# Nanobody swaps against an aminopeptidase

Aminopeptidase target: MRKDKKQVIGDEIGDAQIKLFLDFEPVDATSPSLHKLIKAYRGLRIDDFERFLTFFVEAGLDLDGKDEHGNDFVALIKDQRNAADYIELIEKARG

Starting nanobody (numbered sequentially, not by an antibody scheme): EVQLVESGGGLVQPGGSLTLSCAASGFIFSDYILAWYRQAPGKKRELVAGVMSDGATLYMDSVKGRFTISRDNAKNSVYLQMNSLRAEDTAVYYCAAIDFGYSSKIYWGQGTLVTVSS

Computed backbone of the complex, before any changes:
């Protein structure tokens, strides 16, 4: 069996990778800010989500964005397992 | 252990098209963001495009409308369709897999050279 010794060494994820979530764009009428929050919620662990929120706010994005049904981030995730910590973070960021 | 193998680089004329492919192996998780980065001589490596497992995409501004990223989760592959190529697109293109969960690492392929020249 041949072994591949050329495996690329992984680099640490940093702020540059977390900031990628600022750049996801919806393909529909969903609020761009809400879309970014939902993608970050699904893609980031809680500590990285907290860092993401600092960048989100710094970029001037809307923490209170809503979908076409009037649901904000909290309304969309509140019944999901493990959502409570993410909700706490967003409420803290909202002030 | 994640392994990424790019292909499809080459020499192309301005205005031309090229498709880059990247086959990923050793994935334990489907939740990686797959991405293409590029690095021109003397420049920092920069994100070109990224795609999540659910199909959500992102692009750097200079490639929007010209490049399309896609992924095939069944084949663990990511693609970059590059159209309307310009001289400033000349770079080594790197496939990347970004694991925000288990490893908290970004993994790189070895790169494929794209040269856009008359």
């Amino acid at each position: 069996m041949r072994k591949d010794k050329k495996q690329v060494i992984g680099d640490e994820i940093g702020d540059a990778q977390i900031k990628l979530f600022l750049d996801f764009e919806p393909v529909d009428a969903t609020s761009p800010s809400l879309h970014k929050l939902i993608k970050a919620y699904r893609g980031l662990r809680i500590d990285d989500f907290e860092r993401f929120l600092t960048f989100f706010v710094e970029a001037g994005l809307d923490l209170d964005g809503k979908d076409e049904h009037g649901n904000d981030f909290v309304a969309l995730i509140k019944d999901q397992r493990n959502a409570a910590d993410y909700i706490e973070l967003i409420e803290k960021a909202r002030g | 252990e994640v392994q990424l193998v790019e292909s499809g680089g080459g020499l192309v004329q301005p205005g031309g098209s090229l498709t880059l492919s990247c086959a990923a192996s050793g994935f334990i998780f489907s939740d990686y963001i797959l991405a293409w980065y590029r690095q021109a001589p003397g420049k920092k490596r920069e994100l070109v495009a990224g795609v999540m497992s659910d199909g959500a995409t992102l692009y750097m501004d200079s490639v929007k409308g010209r490049f399309t990223i896609s992924r095939d989760n069944a084949k663990n592959s990511v693609y970059l369709q590059m159209n309307s190529l310009r001289a400033e697109d000349t770079a080594v293109y790197y496939c990347a897999a970004i694991d925000f969960g288990y490893s908290s690492k970004i993994y790189w392929g070895q790169g494929t050279l794209v040269t856009v020249s008359s």

All structures here were modeled, and every effect on binding is a prediction rather than a measurement.

## Lys105Thr

The first design replaced the binder's CDR3 Lys105 with threonine. The lysine lay against target Gly10 and Glu12 and formed a salt bridge with the glutamate. The swap was computed to be roughly neutral, so the starting nanobody remained the parent sequence. Thr105 rested on target Val8 and Gly10 without the salt bridge, suggesting that this charge pair added little or that the new packing made up for it.

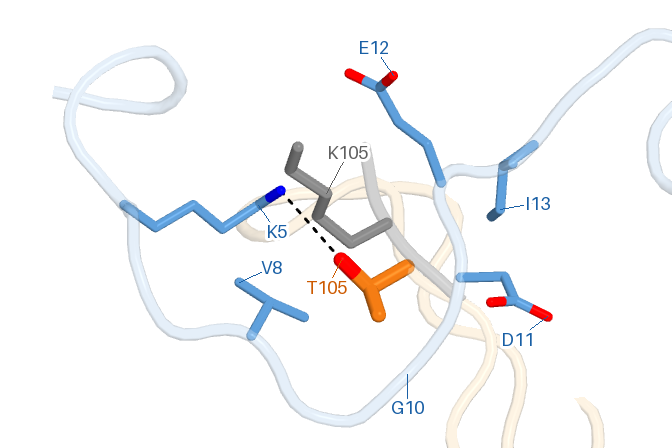
Lys105Thr, with the old side chain in gray, the new one in orange and target residues, including Val8, Gly10 and Glu12, in blue. Only one of the repeated predictions is pictured each time, with dashes for its possible hydrogen bonds; the description keeps to bonds found in a majority of the models.

## Leu58Ala

Leu58 in CDR2, which touched target Leu20, Asp23 and Phe24, was shortened to alanine. This was expected to enhance affinity, and Ala58 entered the parent sequence. The alanine still reached Asp23 and Phe24. Elsewhere, binder Lys64 gained a salt bridge with target Glu25, while binder Met52 left target Phe21. A smaller side chain may have let this edge of the nanobody settle more comfortably.

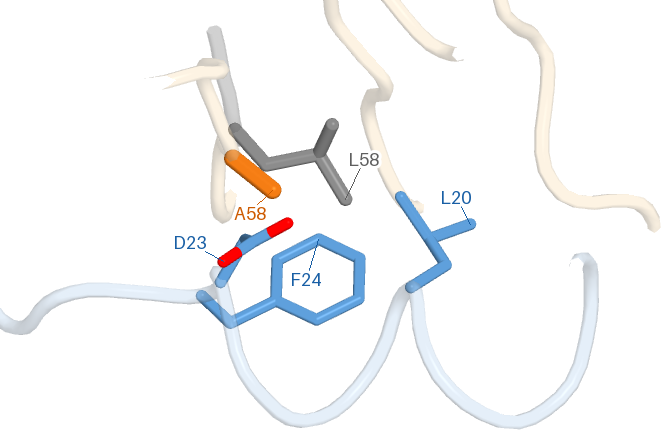
Leu58Ala beside target Leu20, Asp23 and Phe24.

## Tyr59Glu

Glutamate took the place of CDR2 Tyr59, which only grazed target Asp23. The design was computed to be unfavorable and was set aside. Glu59 made the same marginal contact, so the contacts did not explain the result. One possibility is that an added negative charge was unwelcome near the acidic Asp23.

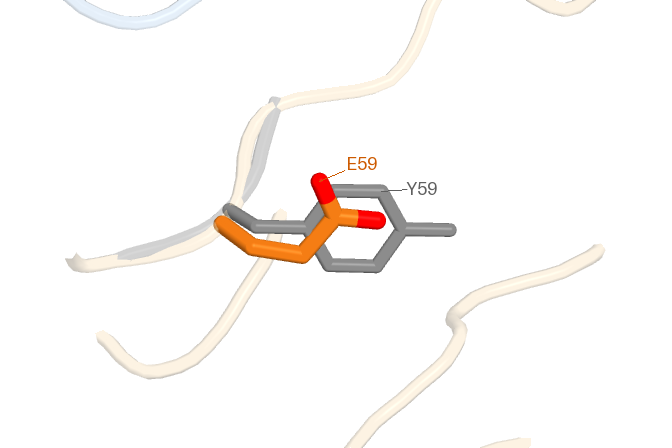
Tyr59Glu, with no target residue near enough to be drawn.

## Gly101Leu

In CDR3, Gly101 made only glancing contact with target Arg45 and was changed to leucine. The swap was computed to be favorable and was carried forward. Leu101 lay against target Gly43 and Leu44, probably burying surface that a residue without a side chain could not cover. That apparently outweighed the loss of binder Ile33's contact with target Phe24 and of the salt bridge from binder Lys64 to target Glu25.

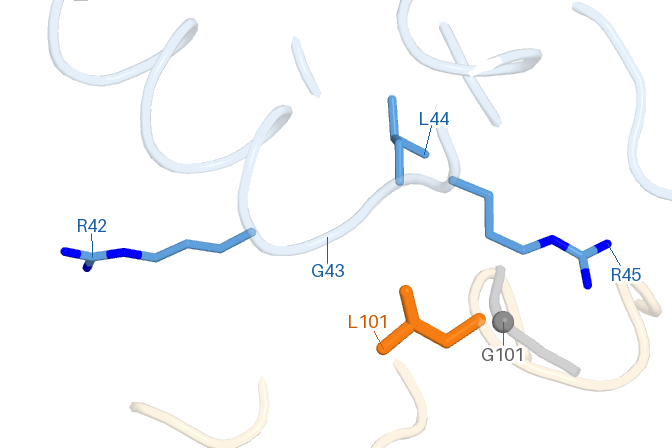
Gly101Leu with target Arg42, Gly43, Leu44 and Arg45.

## Asp54Trp

Asp54 in CDR2 formed a salt bridge with target Lys39, and this design made it tryptophan. A large reduction in affinity was expected, so the aspartate stayed. The nanobody could no longer be placed on the target with confidence, leaving no new contacts to interpret. A bulky, neutral ring was plausibly a poor substitute for a small acid facing the target's basic Lys39 and Arg42.

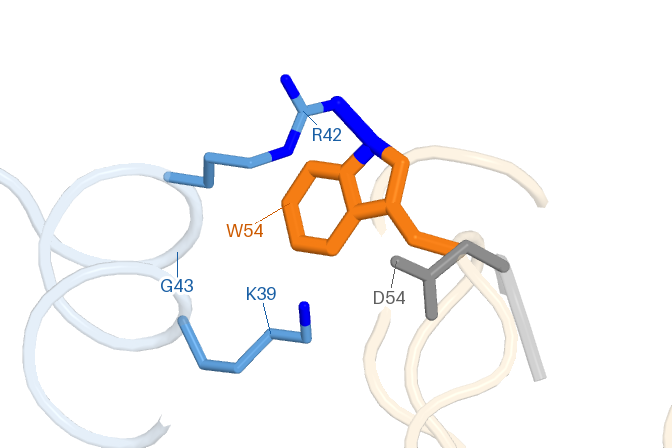
Asp54Trp shown with target Lys39, Arg42 and Gly43.

## Tyr107Asn

Asparagine replaced Tyr107, a CDR3 residue that stretched along target Val8, Ile9 and Gly10. The swap was expected to reduce affinity and was not kept. Asn107 only brushed Gly10. The broad tyrosine ring probably covered this target loop in a way that a short, polar side chain could not.

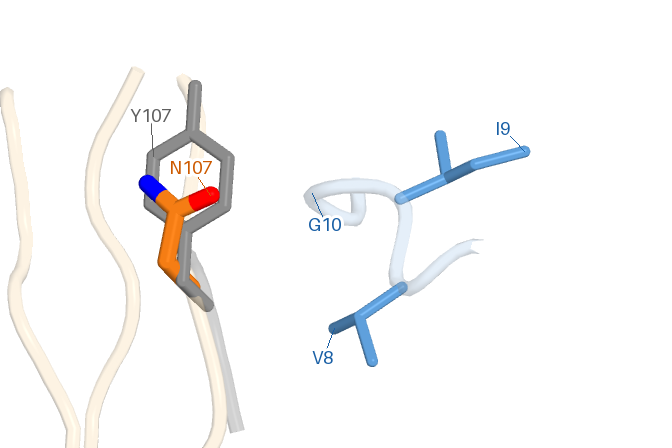
Tyr107Asn alongside target Val8, Ile9 and Gly10.

## Ser104Arg

Ser104 in CDR3 was exchanged for arginine. The serine had a backbone-to-backbone hydrogen bond with target Ile13 and also hydrogen-bonded to target Arg45. Computed to be favorable, this design became the parent sequence.

Arg104 preserved the backbone bond, lay against Ile13 and Arg45, and formed salt bridges with target Glu12 and Asp48. Reaching those acids likely more than paid for placing a positive charge near Arg45 and for the lost contact between binder Phe100 and target Ile18.

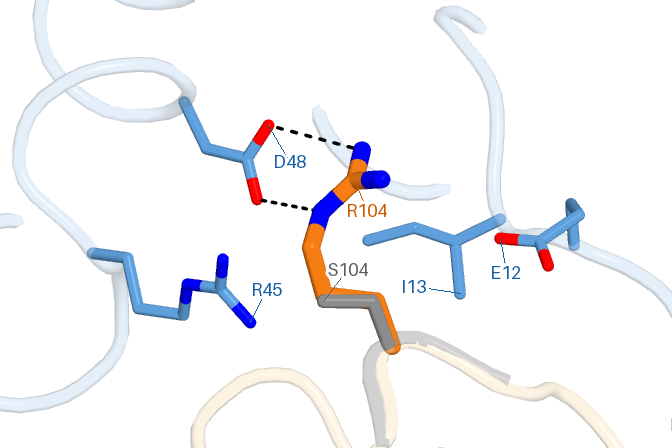
Ser104Arg among target Glu12, Ile13, Arg45 and Asp48.

## Phe100His

The ring of CDR3 Phe100 sat among target Ile13, Gln17, Phe21 and Leu44. Swapping it for histidine was computed to be strongly unfavorable, and phenylalanine was retained. His100 left that largely nonpolar patch to touch target Gly43 and hydrogen-bond to its backbone.

Binder Tyr37 gained a hydrogen bond to target Gln17, but binder Leu101 came off target Leu44 and binder Lys105 lost its salt bridge with target Glu12. The cost may have come from this wider disturbance of CDR3 as much as from the ring's own contacts.

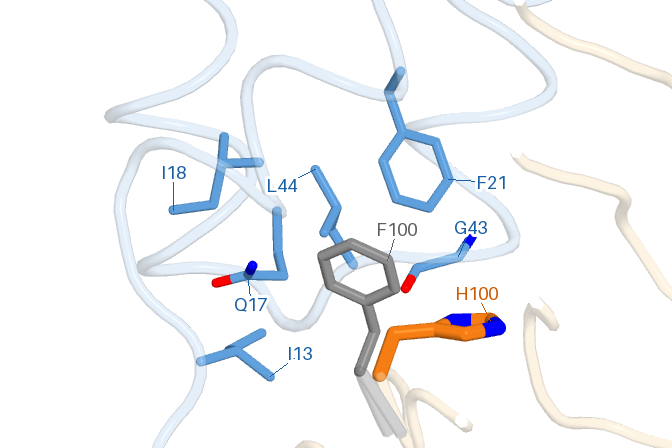
Phe100His with target Ile13, Gln17, Phe21, Gly43 and Leu44.

## Ala58Lys

This design put lysine at CDR2 position 58, where alanine touched target Asp23 and Phe24. It was expected to reduce affinity sharply, and Ala58 remained. Lys58 kept those contacts and even added a salt bridge with Asp23, but binder Leu47, Ala56 and Ile106 lost their respective contacts with target Leu20, Lys39 and Gln17. Since alanine had also outperformed leucine, the likeliest reading was that a long side chain here interfered with how the nanobody seated.

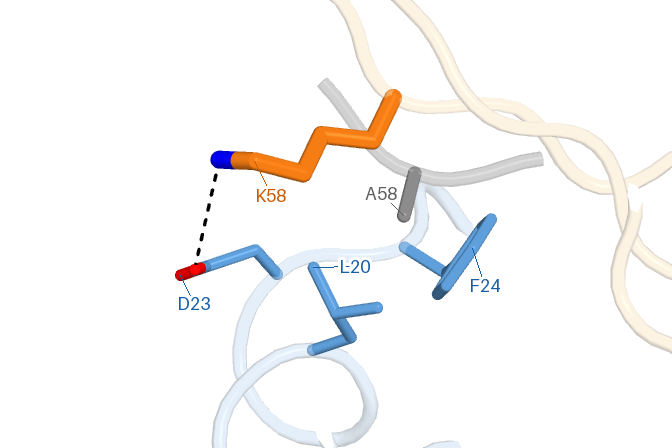
Ala58Lys next to target Leu20, Asp23 and Phe24.

## Ile106Asp

Aspartate was substituted for CDR3 Ile106, which paired its backbone with that of target Asp11 and nestled against target Asp11, Ile13 and Gln17. The computed effect was highly unfavorable, and the swap was dropped.

Asp106 hydrogen-bonded to Gln17 and the Asp11 backbone, but the packing was gone. Binder Lys105 and Tyr107 also lost touch with target Gly10, and binder Trp108 lost its hydrogen bond to Asp11. Putting an acid beside another acid, in place of a nonpolar group, probably loosened this whole stretch.

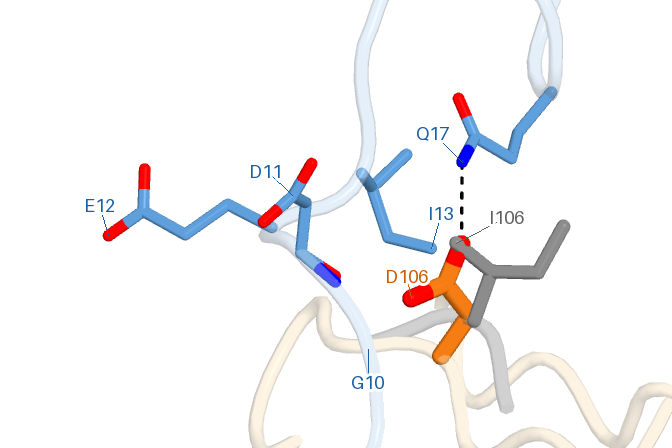
Ile106Asp with target Gly10, Asp11, Ile13 and Gln17.

## Gly50Leu

Gly50 in CDR2, scarcely in contact with target Phe24, became leucine. Affinity was expected to stay about the same, and the parent sequence kept glycine. Leu50 rested against Phe24, and binder Asp54 gained a salt bridge with target Arg42. Among other shifts, binder Arg104 lost its salt bridge with target Glu12 and binder Leu101 left target Gly43. The gains and losses may simply have canceled.

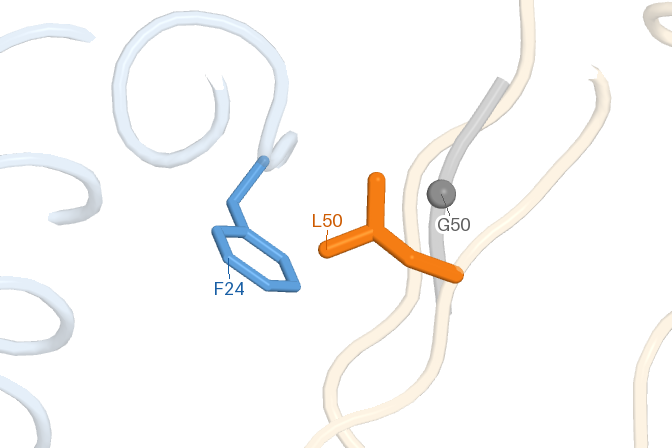
Gly50Leu beside target Phe24.

## Phe100Ser

Serine was tried in place of CDR3 Phe100, whose ring contacted target Ile13, Gln17, Phe21 and Leu44. The swap was computed to make little difference and was not adopted. Ser100 gave up that packing and hydrogen-bonded to the backbone of target Gly43, while binder Tyr37 bonded to target Gln17.

Histidine had produced these bonds too, but serine left the neighboring CDR3 contacts intact. That may be why the new bonds could compensate for the missing ring in this case.

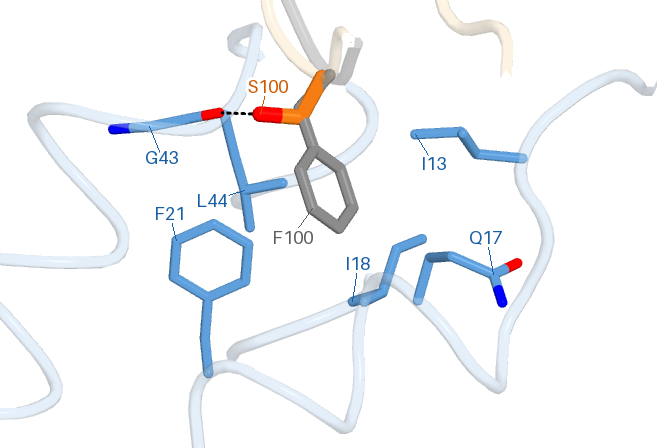
Phe100Ser amid target Ile13, Gln17, Phe21, Gly43 and Leu44.

## Tyr102Gly

Tyr102 in CDR3 engaged target Arg45 through a hydrogen bond from its own backbone. Replacing it with glycine was expected to enhance affinity, and the swap joined the parent sequence. Gly102 kept the bond, which needed no side chain, and binder Tyr107 picked up contact with target Ile9. These small changes did not fully account for the gain, though glycine may have let the loop adopt a less strained shape.

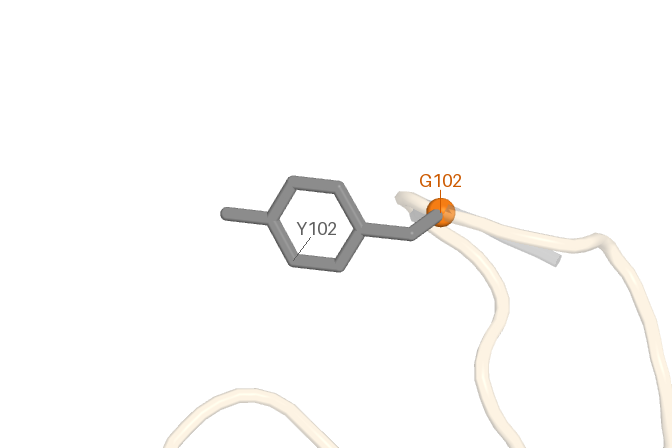
Tyr102Gly, with no target residue within drawing range.

## Arg104Leu

Leucine replaced CDR3 Arg104, which formed salt bridges with target Glu12 and Asp48, shared a backbone hydrogen bond with target Ile13, and leaned on Ile13 and target Arg45. This was computed to be very unfavorable, so arginine stayed.

Leu104 retained the backbone bond and the packing but had no charge to offer the acids. Relief of any repulsion from Arg45 was evidently too little compensation, which pointed to the salt bridges as the arginine's main contribution.

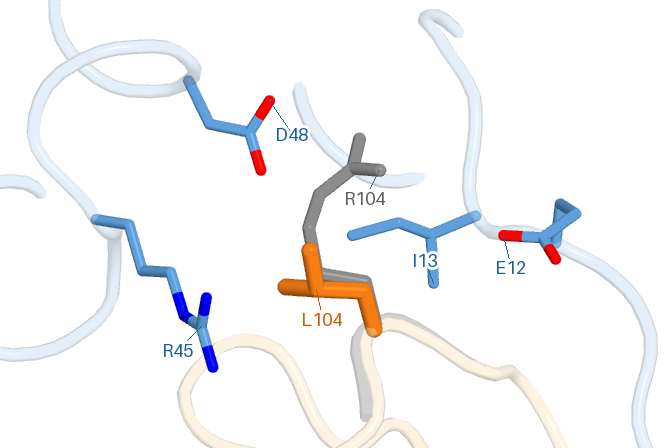
Arg104Leu with target Glu12, Ile13, Arg45 and Asp48.

## Phe100Ile

CDR3 Phe100, still set against target Ile13, Gln17, Phe21 and Leu44, was changed to isoleucine. The swap was expected to reduce affinity greatly and was discarded. Ile100 held on to Ile13, Phe21 and Leu44, yet binder Arg104 lost its salt bridge with target Glu12 and binder Ile106 slipped off target Ile13.

Because serine had been tolerated, nonpolar contact alone could not explain this position. The branched isoleucine, like histidine, may instead have unsettled its CDR3 neighbors.

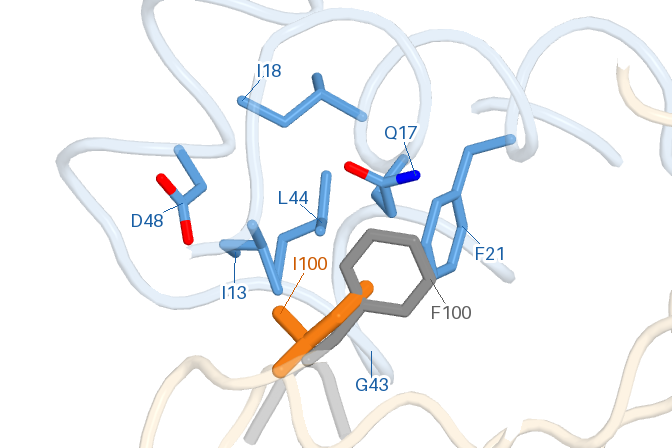
Phe100Ile among target Ile13, Gln17, Phe21 and Leu44.

## Gly50Phe

This design introduced phenylalanine at CDR2 Gly50, which lay just within reach of target Phe24. It was computed to be markedly unfavorable, leaving the parent sequence unchanged. Phe50 contacted target Phe21 and Phe24, but the nanobody sat on the target in a different orientation. The space that had accommodated leucine was probably too tight for a larger, rigid ring.

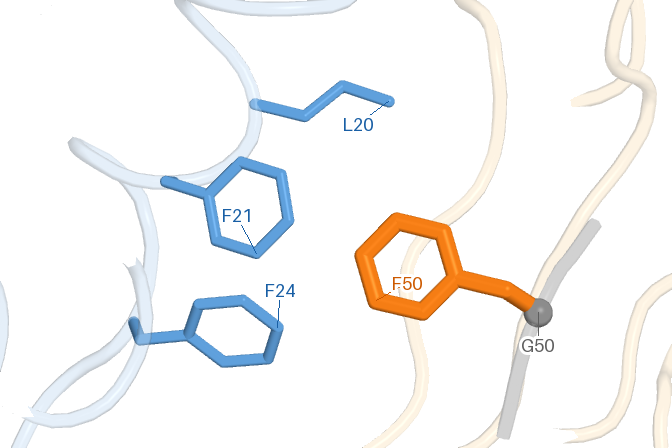
Gly50Phe with target Leu20, Phe21 and Phe24, the previous binder superimposed on the new pose.

## Tyr59His

Histidine was placed at CDR2 Tyr59, which only skimmed target Asp23. No appreciable change in affinity was expected, and tyrosine was kept. His59 remained just as peripheral, although binder Ile106 lost contact with target Ile13. Tolerance of a mostly neutral ring was consistent with the idea that glutamate's charge had been the problem here.

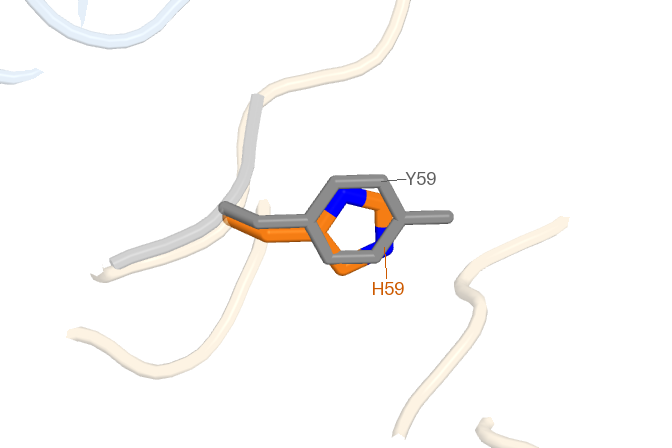
Tyr59His, without any target residue close enough to show.

## Ile106Arg

Ile106 in CDR3, backbone-bonded to target Asp11 and in contact with target Asp11, Ile13 and Gln17, was swapped for arginine. The design was computed to be unfavorable and went no further. Arg106 kept the backbone bond and the Gln17 contact and formed a salt bridge with Asp11, but it no longer touched Ile13.

Salt bridges from binder Lys64 to target Glu25 and from binder Arg104 to target Glu12 also disappeared. With either charge faring worse than isoleucine, the site appeared to prefer a nonpolar side chain against Ile13.

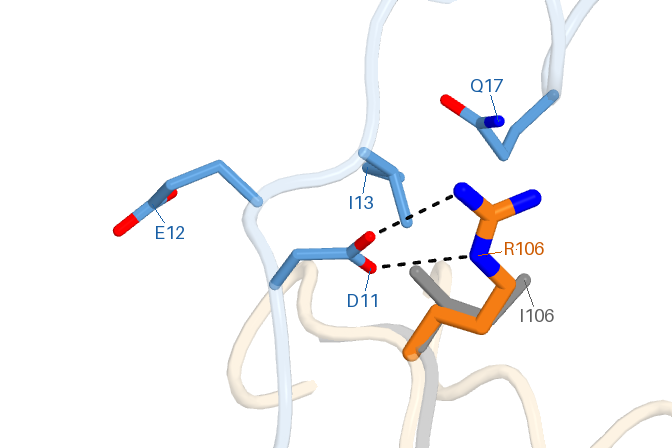
Ile106Arg near target Asp11, Glu12, Ile13 and Gln17.

## Thr57Tyr

Thr57 in CDR2, whose backbone hydrogen-bonded to that of target Glu25, was replaced by tyrosine. A steep reduction in affinity was expected, and threonine was retained. Tyr57 lost the bond and made only faint contact with target Asp23, Phe24, Glu25 and Val27, while binder Ile106 left target Ile13. Threonine favors an extended backbone and may have held the segment in position, whereas the bulkier tyrosine likely displaced it.

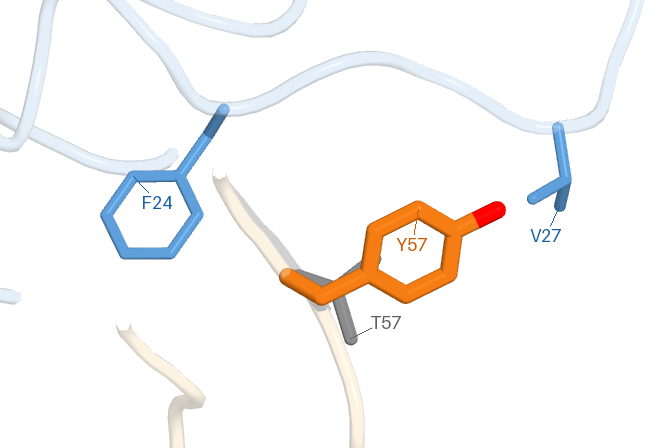
Thr57Tyr beside target Phe24 and Val27.

## Leu58Ala, Gly101Leu, Tyr102Gly and Ser104Arg together

The best design overall carried these four swaps, which together were expected to enhance affinity greatly over the starting nanobody. Its interface was modeled with confidence.

Final sequence: EVQLVESGGGLVQPGGSLTLSCAASGFIFSDYILAWYRQAPGKKRELVAGVMSDGATAYMDSVKGRFTISRDNAKNSVYLQMNSLRAEDTAVYYCAAIDFLGSRKIYWGQGTLVTVSS

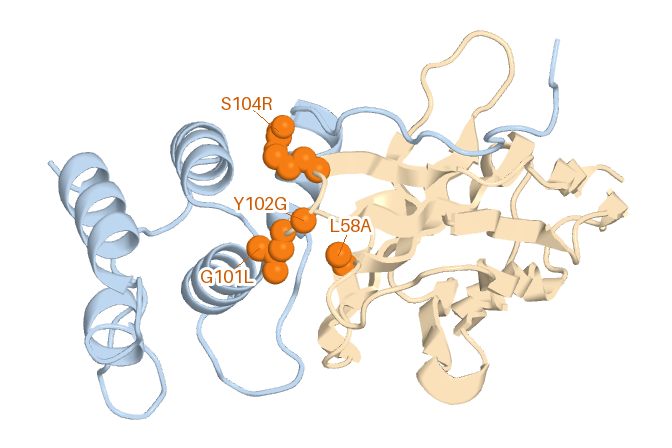
The final complex, with the target in pale blue, the binder in pale orange and side chains that differ from the start as orange spheres.

## What this target wants from a binder

The predictions favored a CDR3 that ran along target Val8 to Ile13, held by backbone hydrogen bonds from binder positions 104 and 106. Arginine suited position 104, where it reached target Glu12 and Asp48. Nonpolar isoleucine suited 106, and a broad tyrosine ring suited 107. Nearby, the models preferred leucine at 101 to cover target Gly43 and Leu44, and glycine at 102, where the backbone made the contact. Binder Phe100 filled a largely nonpolar patch and could give way to serine, but not to histidine or isoleucine.

In CDR2, the predictions favored aspartate at 54 facing target Lys39, threonine at 57 for backbone pairing with target Glu25, and a small alanine at 58 against target Asp23 and Phe24.

The changes to avoid in the binder, by these models, were large aromatics at 50, 54 or 57, long side chains at 58, an acid at 59, leucine at 104, either charge at 106 and a short polar residue at 107. A new salt bridge or extra packing often brought no predicted benefit when established contacts elsewhere were lost with it.